# Substitutions at an antibody interface with a cupin domain

A surface of exposed loops and short strands poses a mixed chemical problem. Its charged and polar groups are already well served by water, so a binder must offer them well-placed partners while also covering the prolines, alanines and aromatic rings between them. Here that surface belongs to a cupin type-2 domain-containing protein, and the binder is an antibody Fv.

Target sequence: MHENKKNLLDGSIAQYNDTAVPKIPVFAGNDITSEVYYFKPNQVLNAHRHPNGEQIFVFLKGEGKMKLGEHECDVKNGDTVFVPTGEWHEITNGSNEEMVAVQITKINAGAEYRG

Starting Fv: VH: EVQLQESGPSLVKPSQTLSLTCSVTGDSISNGYWSWIRKFPGNKLEYMGYILDGRSALYHPSLKSRISITRDTSKNQYYLQLNSVTTEDTATYYCASLNLDVWGAGTTVTVSS VL: DIVLTQSPATLSVTPGDSVSLSCRASQSISPELHWYQQKSHESPRLLIKYVKDLESGIPSRFSGSGSGTDFTLSINSVETEDFGMYFCQQRDDHLATFGGGTKLEIK

Here is the predicted structure of the unmutated complex.
């Protein structure tokens, strides 16, 4: 049970980078995977999509914006967002504070980036 | 300073299981995620997979049916098992941190009858 | 699957020359493109992370650039200790992918 639980807000696995948002694995199973993202102010998880899988994002700390397809909405801690297979999405920390989001994704979902 | 060292056989016969150990010093393996990589003759690198914890591992799709990566936190070691090897599995095997910023010295394994 | 194609396969130079090594991705990738050096009888060594960020202890003659599908490692004034293999690497969907490598050798 201890290995199946992680606290993503106590700093134990947190990583920040000035150039890009690091993609930090949380869990990998037979059916799903999970990554966590630690955003400095003004950082962007660049637009991408998963051609072979669905995804859920959960915002754990801070606030920002999420673009999903052609639509954009504000996101904050407590928000949960479903990303359909193949849907383009981008997450921006437009605030002056750190933002933390975790995602759960179908295994082998792949990724495509606009560049 | 984190250091990694591979150990195991240098020669394995076809159809057998290749078993390698990575010994980690300078930090607890519970504090990170750990990878296996191999380099084939001809200098091609292949990322084989990594382990996040005692039961969570992710593997290269071409290896998924015959690979297992496990760990033992009490020994501060993690392991590679590769079943049903062929001569095409001849390579230098490396253990490394997830971000591939710390690597072991590598161990060369030849698969030959 | 994403394929990283490195060119040229071999680059022969004289110390003091400046060189560029190419890494092309089969599709656009995130800026998580990293460069490694491997000298004879050594493990790979991280040189540059996130396209352009020099790893601690790496000489400033190394630099990285690029975006999308096209990435470059540049070495300004090659030194004798720079000869060896160079690999680009990206990580997508938890798994790393390496390019086929460029061998930098003395002319």
């Amino acid at each position: 049970m201890h290995e199946n639980k992680k606290n993503l807000l106590d700093g134990s696995i947190a990583q920040y980078n000035d150039t890009a948002v690091p993609k930090i694995p949380v869990f990998a199973g037979n059916d799903i995977t999970s990554e966590v993202y630690y955003f400095k102010p003004n950082q962007v998880l660049n637009a991408h999509r998963h051609p072979n899988g669905e995804q859920i994002f959960v915002f754990l700390k801070g606030e920002g914006k999420m673009k999903l397809g052609e639509h954009e909405c504000d996101v904050k801690n407590g928000d949960t967002v479903f990303v359909p297979t193949g849907e383009w999405h981008e997450i921006t920390n437009g605030s002056n504070e750190e933002m933390v989001a975790v995602q759960i994704t179908k295994i082998n979902a792949g990724a495509e980036y606009r560049g | 300073e984190v250091q990694l060292q591979e150990s195991g056989p240098s020669l394995v016969k076809p159809s057998q299981t290749l078993s390698l150990t990575c010994s980690v010093t300078g930090d607890s393996i519970s504090n990170g995620y750990w990878s296996w990589i191999r380099k084939f003759p001809g200098n091609k690198l292949e990322y084989m997979g990594y382990i996040l914890d005692g039961r969570s591992a992710l593997y290269h799709p071409s290896l998924k049916s015959r690979i297992s990566i496990t760990r033992d936190t009490s020994k501060n070691q993690y392991y590679l098992q590769l079943n049903s090897v062929t001569t095409e599995d001849t390579a230098t095997y490396y253990c490394a941190s997830l971000n591939l910023d710390v690597w072991g010295a590598g161990t060369t394994v030849t698969v030959s009858s | 699957d994403i394929v990283l194609t490195q060119s040229p396969a071999t680059l022969s130079v004289t110390p003091g020359d400046s060189v560029s090594l190419s890494c092309r991705a089969s599709q656009s990738i995130s800026p998580e493109l990293h460069w490694y050096q491997q000298k004879s009888h050594e493990s790979p060594r991280l040189l540059i992370k996130y396209v352009k960020d020099l790893e601690s202890g790496i000489p400033s003659r190394f630099s990285g650039s690029g975006s999308g599908t096209d990435f470059t490692l540049s070495i300004n004034s090659v030194e004798t200790e720079d000869f060896g293999m160079y690999f680009c690497q990206q990580r997508d969907d938890h798994l790393a992918t390496f390019g086929g490598g460029t061998k930098l050798e003395i002319k």

Every structure and binding effect described here is a computational prediction, with nothing measured. Numbering runs sequentially along each chain. Antibody residues are labelled heavy or light, and all others belong to the target. Each variant is compared with the parent sequence, the best design up to that point.

## Heavy Tyr50Gln + light Tyr50Leu

This variant is predicted to bind worse than the starting Fv. Heavy Tyr50 rests against target Pro25, whereas glutamine finds no lasting partner. Light Tyr50 covers Asn17, Thr19 and Ala20; leucine trades Thr19 for Pro22. Losing either broad ring could explain the decline.

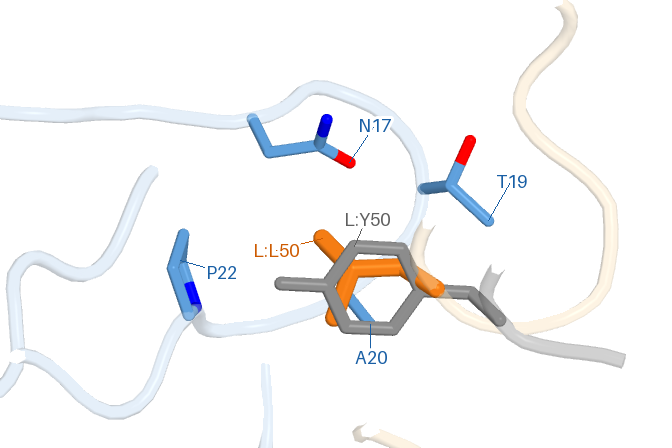
Light Tyr50Leu beside target Asn17, Thr19, Ala20 and Pro22, with the old side chain gray, the new one orange and the target blue. Here and below, any dashes link polar atoms that lie close in one sampled model; the description keeps to bonds found in a majority of the models.

## Heavy Leu98Asp + light Asp53Glu

Predicted affinity rises sharply, and both substitutions enter the parent sequence. Light Asp53 hydrogen-bonds to target Thr19, while glutamate, one methylene longer, bonds to both Asn17 and Thr19. Heavy position 98 gives up its Pro25 contact and only grazes Gln15. The glutamate's reach is an appealing explanation, but neither change is tested alone.

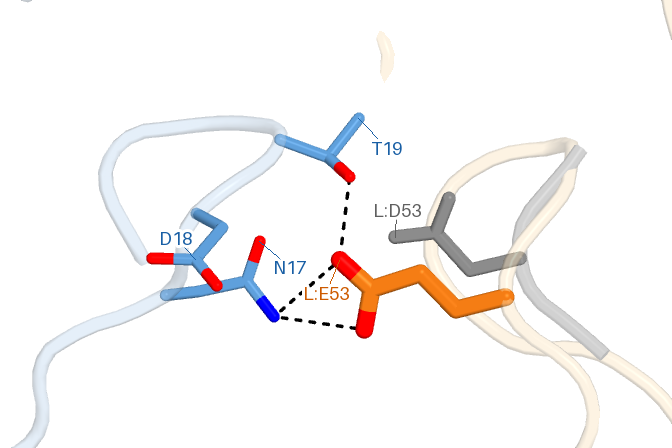
Light Asp53Glu beside target Asn17, Asp18 and Thr19.

## Heavy Tyr33Leu + heavy Leu52Glu + heavy Gly54Asn

The variant ranks far lower, and its placement on the target is uncertain. In the parent, heavy Tyr33 and heavy Leu52 lie against Pro25, the leucine also meets Phe27, and the heavy Gly54 backbone bonds to Glu3. A carboxylate on that nonpolar patch would plausibly be costly, though the new contacts are unknown.

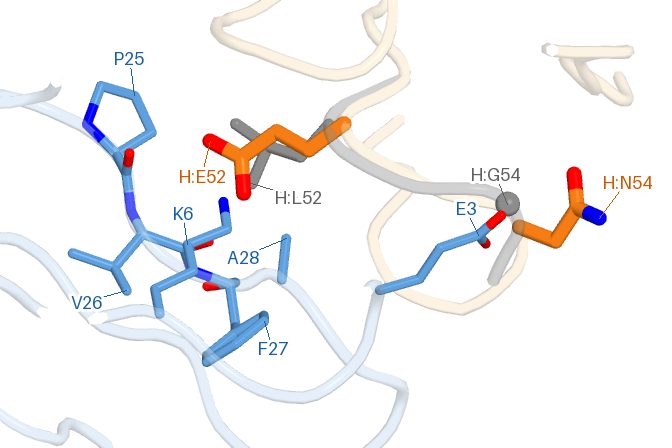
Heavy Leu52Glu and Gly54Asn, overlaid on the parent's pose, near target Glu3, Lys6 and Pro25 to Ala28.

## Heavy Leu52Phe + light Ser28Gln + light Asp93Ser

These changes underperform badly in silico, yielding no reliable complex. Beforehand, heavy Leu52 sits against target Pro25 and Phe27, light Ser28 skims Tyr113 to Gly115, and light Asp93 meets Gly110 and Ala111. Phenylalanine may be too bulky for the leucine's place, but the cause is unresolved.

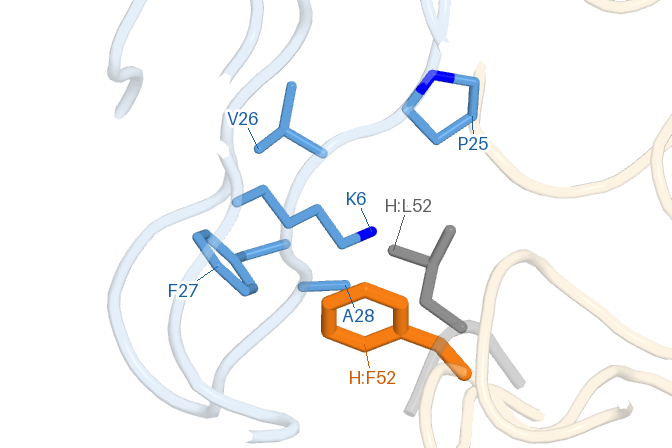
Heavy Leu52Phe near target Lys6 and Pro25 to Ala28.

## Light Arg91Gln

With this single substitution, predicted affinity falls. Light Arg91 forms a salt bridge with target Glu35 and a hydrogen bond to the Lys23 backbone. Glutamine, shorter and neutral, keeps neither, and light Glu32 also loses its salt bridge to Lys23. The arginine's charge and reach both appear useful.

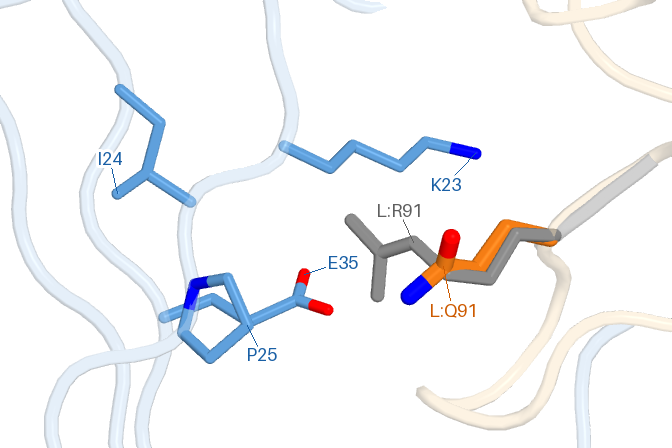
Light Arg91Gln near target Lys23, Ile24, Pro25 and Glu35.

## Light Glu53His + light Asp92Asn + light His94Ser

This combination ranks lower. Histidine at light 53 drops the glutamate's hydrogen bonds to target Asn17 and Thr19. Light Asn92 still touches Tyr113 but lacks the charge for a salt bridge with Lys23. Light Ser94 no longer reaches Thr33 and Glu35. Any of these losses could contribute.

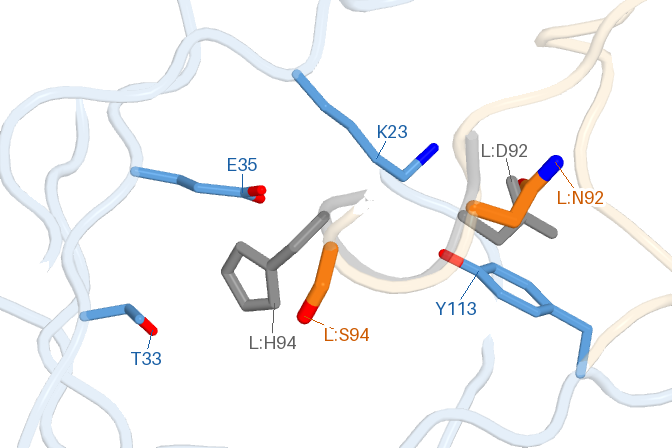
Light Asp92Asn and His94Ser near target Lys23, Thr33, Glu35 and Tyr113.

## Heavy Asp53Ser + heavy Leu58Val

The pair is predicted to bind worse. At heavy 53, a salt bridge with target Lys6 becomes a neutral hydrogen bond, and the shorter heavy Val58 retains little of the leucine's contact with Ala28. Light Glu32 and light Asp92 also lose their salt bridges to Lys23, suggesting that the disturbance spreads across the interface.

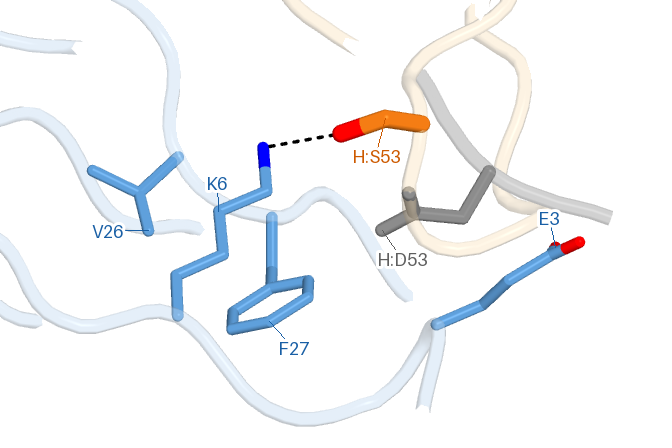
Heavy Asp53Ser near target Glu3, Lys6, Val26 and Phe27.

## Heavy Gly54Ser + heavy Asp98Leu + light Tyr50Glu

Predicted affinity falls steeply, and the model cannot settle on a binding mode. In the parent, heavy Gly54 bonds to target Glu3 through its backbone, heavy Asp98 brushes Gln15, and light Tyr50 covers Asn17, Thr19 and Ala20. Exchanging that ring for a charge may hurt, although the variant also undoes the earlier heavy 98 substitution.

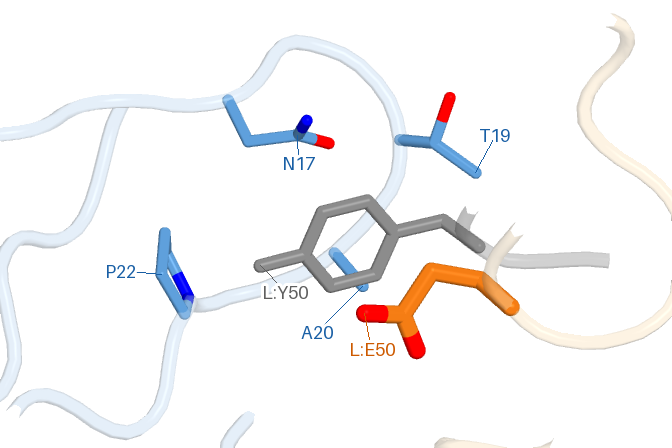
Light Tyr50Glu beside target Asn17, Thr19, Ala20 and Pro22.

## Heavy Gly54Pro + light Ser28Phe + light Glu32Asp

The variant outperforms the parent in silico, and all three substitutions are carried forward. Where serine only skims target Tyr113, Arg114 and Gly115, light Phe28 lies against them all. Light Asp32 preserves the salt bridge to Lys23. Heavy Pro54 forfeits the backbone bond to Glu3 but may stiffen its loop. Added aromatic contact is a plausible benefit, though the credit cannot be divided.

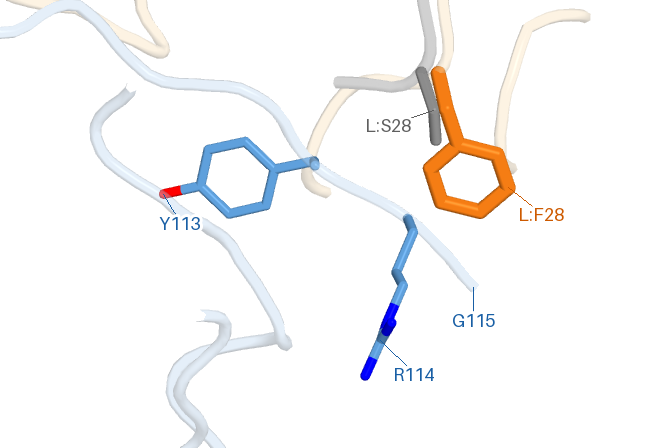
Light Ser28Phe beside target Tyr113, Arg114 and Gly115.

## Heavy Arg55Gly

This variant ranks higher and becomes the parent sequence. The arginine makes only glancing contact with target Ala28 and Gly29, and glycine has no stable contact, so the gain is probably indirect. Heavy Leu52 now reaches Ala28 and heavy Asp53 settles against Lys6 and Phe27, while heavy Ser56 releases Ala28. Glycine's backbone freedom may let the loop reseat.

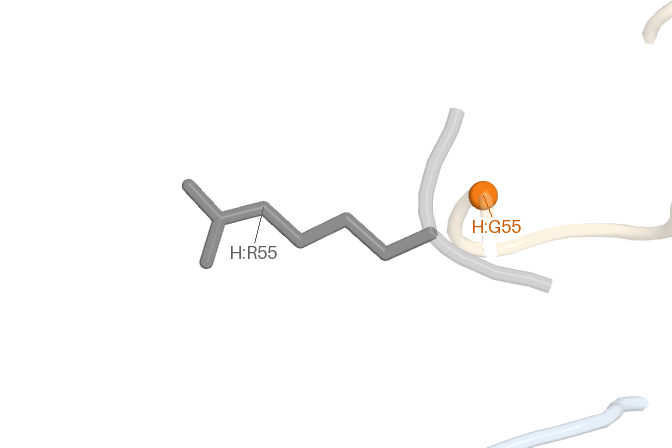
Heavy Arg55Gly, with no target residue near enough to be shown.

## Heavy Pro54Arg

Arginine here is predicted to bind worse. In the current parent, heavy Pro54 rests on target Phe27; arginine swaps that for a backbone hydrogen bond to Glu3. Heavy Leu52 loses Val26, and heavy Asp53 loses close contact with Lys6 and Phe27. Proline seems to hold a loop shape worth more than the recovered bond.

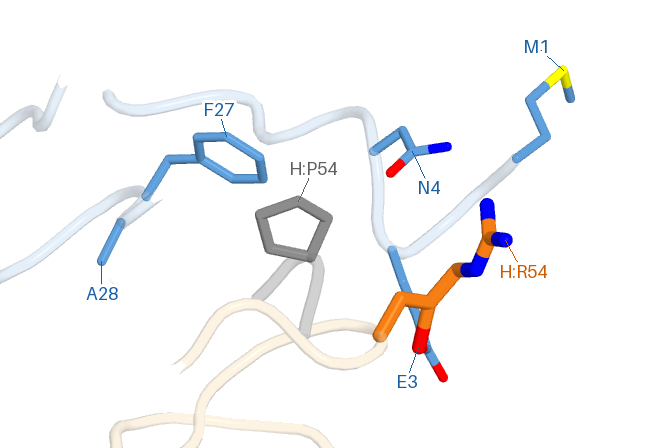
Heavy Pro54Arg near target Met1, Glu3, Asn4, Phe27 and Ala28.

## Heavy Leu52Tyr + light Tyr50Arg

The pair ranks much lower, with no trustworthy docked structure. Both original residues make broad contacts: heavy Leu52 spans target Pro25 to Ala28, and light Tyr50 covers Asn17, Thr19, Ala20 and Pro22. Crowding at the first site or an unpaired charge at the second could be responsible.

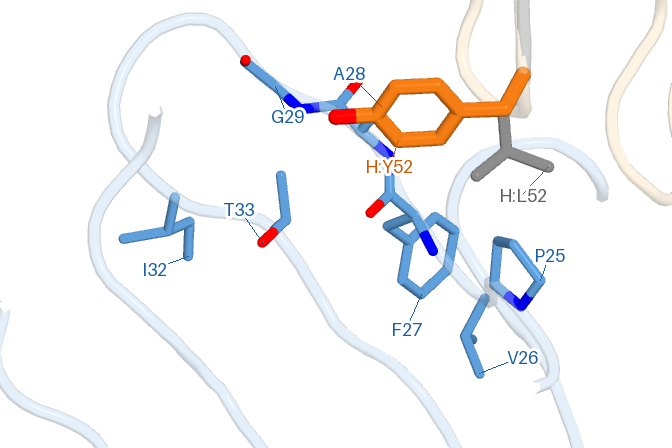
Heavy Leu52Tyr, overlaid on the parent's pose, near target Pro25 to Gly29, Ile32 and Thr33.

## Heavy Pro54Leu + heavy Asn99Leu + light Asp92Ile

This more hydrophobic variant underperforms in silico. Heavy Leu54 touches target Asn4 in place of Phe27, and heavy Leu99 cannot make the asparagine's hydrogen bond to Gln15. Light Ile92 keeps Tyr113 but loses the Lys23 salt bridge. Nonpolar surface appears to be poor compensation for these specific pairings.

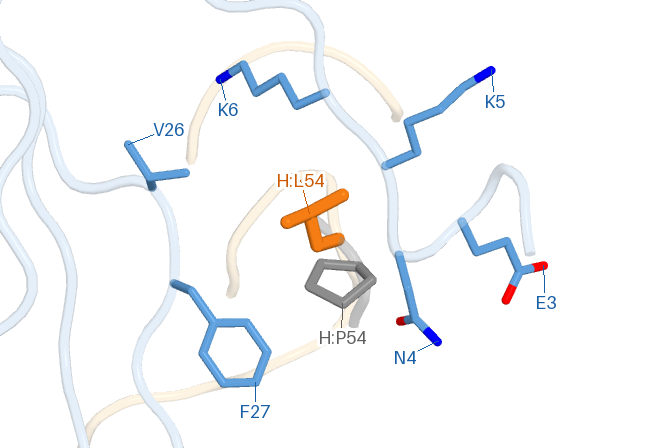
Heavy Pro54Leu, with the parent overlaid on the variant's pose, near target Glu3 to Lys6, Val26 and Phe27.

## Heavy Tyr50Trp + light Tyr50Asn

Predicted affinity drops substantially. Tryptophan makes fuller contact with target Pro25 and Ala28 than heavy Tyr50 does, but heavy Leu52 loses Phe27 and Ala28. Light Asn50 only skims the loop around Thr19 that tyrosine covers. A larger ring on the heavy chain apparently does not offset these losses.

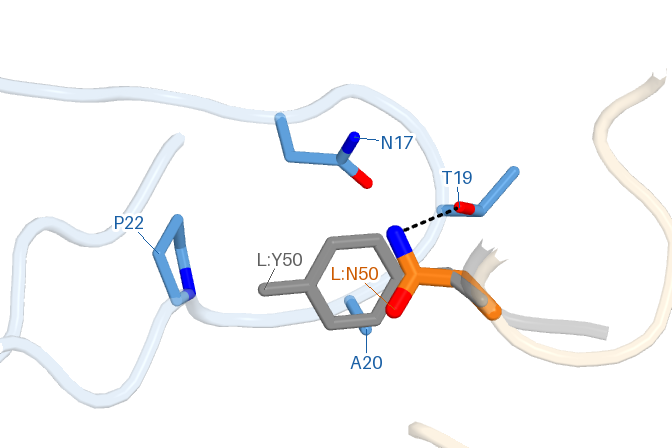
Light Tyr50Asn beside target Asn17, Thr19, Ala20 and Pro22.

## Light Tyr50Phe + light Lys52Pro + light Glu53Leu

The variant is predicted to bind far worse. Light Phe50 retains the tyrosine's contacts, which points suspicion toward its neighbors. Light Pro52 keeps little of the lysine's contact with target Thr19, and light Leu53 cannot supply the glutamate's hydrogen bonds to Asn17 and Thr19, including the Thr19 backbone.

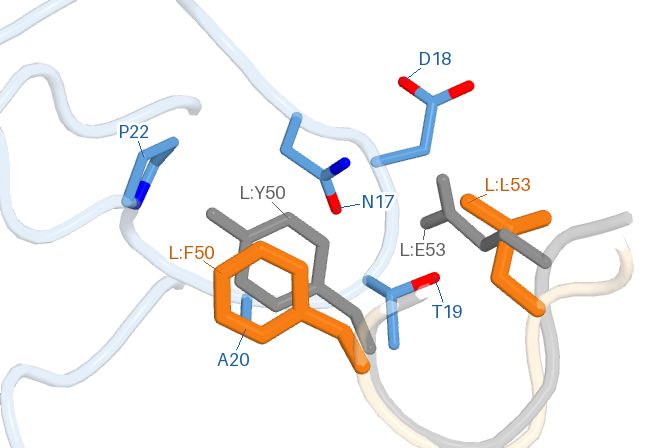
Light Tyr50Phe and Glu53Leu beside target Asn17 to Ala20 and Pro22.

## Heavy Tyr33Arg + light Gln27Phe + light Glu53Leu

These substitutions rank well below the parent. Heavy Arg33 still meets target Pro25, and light Phe27 loses only a marginal contact with Glu112. Light Leu53 touches Asn17 but again lacks the glutamate's hydrogen bonds. Light Arg91 also loses its links to Lys23 and Glu35, so several polar losses may add up.

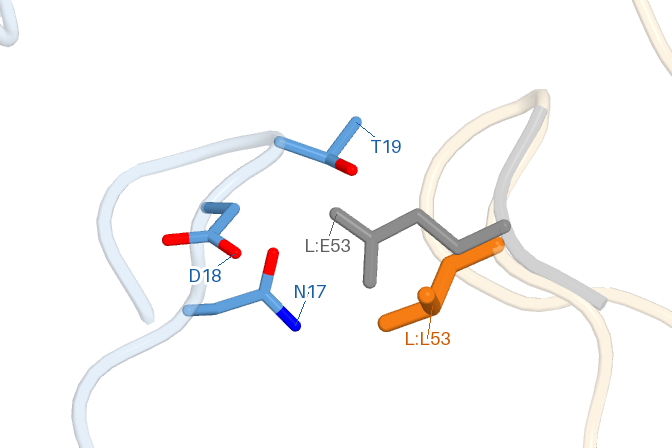
Light Glu53Leu beside target Asn17, Asp18 and Thr19.

## Light Phe28Asp + light Glu53Met + light Asp92Ile

In silico, this variant underperforms. Light Asp28 keeps target Arg114 and bonds to the Gly115 backbone, but gives up Tyr113. Light Met53 offers length without the carboxylate and only brushes Asn17 and Thr19. Light Ile92 stays on Tyr113 without the Lys23 salt bridge. The new backbone bond seems insufficient compensation.

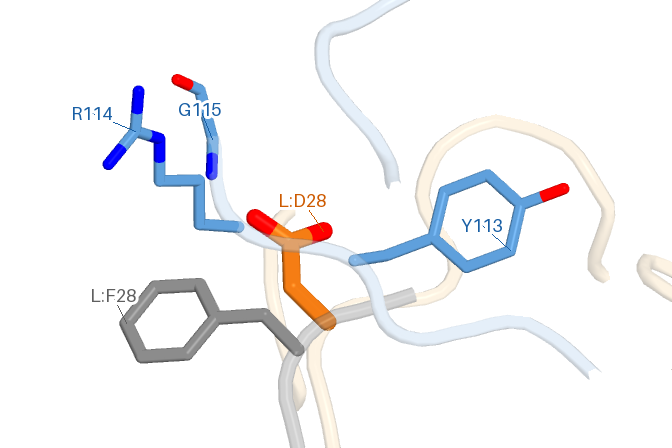
Light Phe28Asp beside target Tyr113, Arg114 and Gly115.

## The final design and what the target favors

The best design carries heavy Gly54Pro + Arg55Gly + Leu98Asp and light Ser28Phe + Glu32Asp + Asp53Glu. It ranks far above the starting Fv, with a confidently modelled interface.

Final Fv: VH: EVQLQESGPSLVKPSQTLSLTCSVTGDSISNGYWSWIRKFPGNKLEYMGYILDPGSALYHPSLKSRISITRDTSKNQYYLQLNSVTTEDTATYYCASDNLDVWGAGTTVTVSS VL: DIVLTQSPATLSVTPGDSVSLSCRASQFISPDLHWYQQKSHESPRLLIKYVKELESGIPSRFSGSGSGTDFTLSINSVETEDFGMYFCQQRDDHLATFGGGTKLEIK

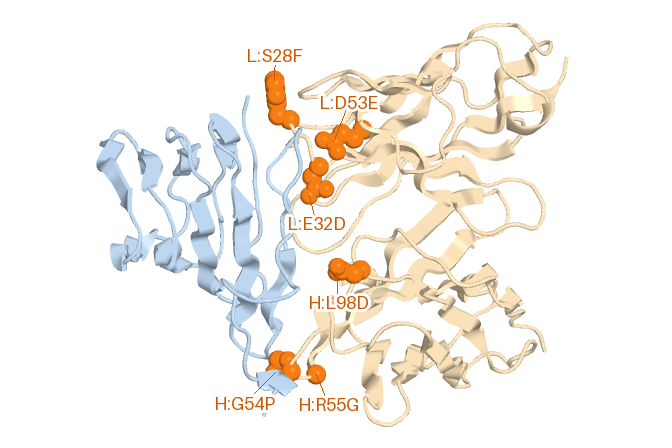
The final complex, with the target pale blue, the Fv pale orange and side chains that differ from the start as orange spheres.

On the light chain, the predictions favor an aromatic ring at 50 over the target loop from Asn17 to Pro22, with glutamate at 53 bonding to Asn17 and Thr19. They favor acids at light 32 and 92 around Lys23, arginine at light 91 reaching Glu35, histidine at light 94 by Thr33, and phenylalanine at light 28 against Tyr113 to Gly115.

On the heavy chain, they favor tyrosine at 33 and leucine at 52 on the nonpolar stretch beginning at Pro25, and aspartate at 53 paired with Lys6. Proline and glycine at heavy 54 and 55 appear to shape that loop, while aspartate and asparagine at heavy 98 and 99 hydrogen-bond to Gln15.

The predictions disfavor replacing these polar partners with hydrophobic side chains, removing the light 50 ring, or putting an acid or an aromatic ring at heavy 52. Only light Arg91 and heavy Pro54 and Gly55 are backed by single substitutions; the other preferences are inferred from combined changes and modelled contacts.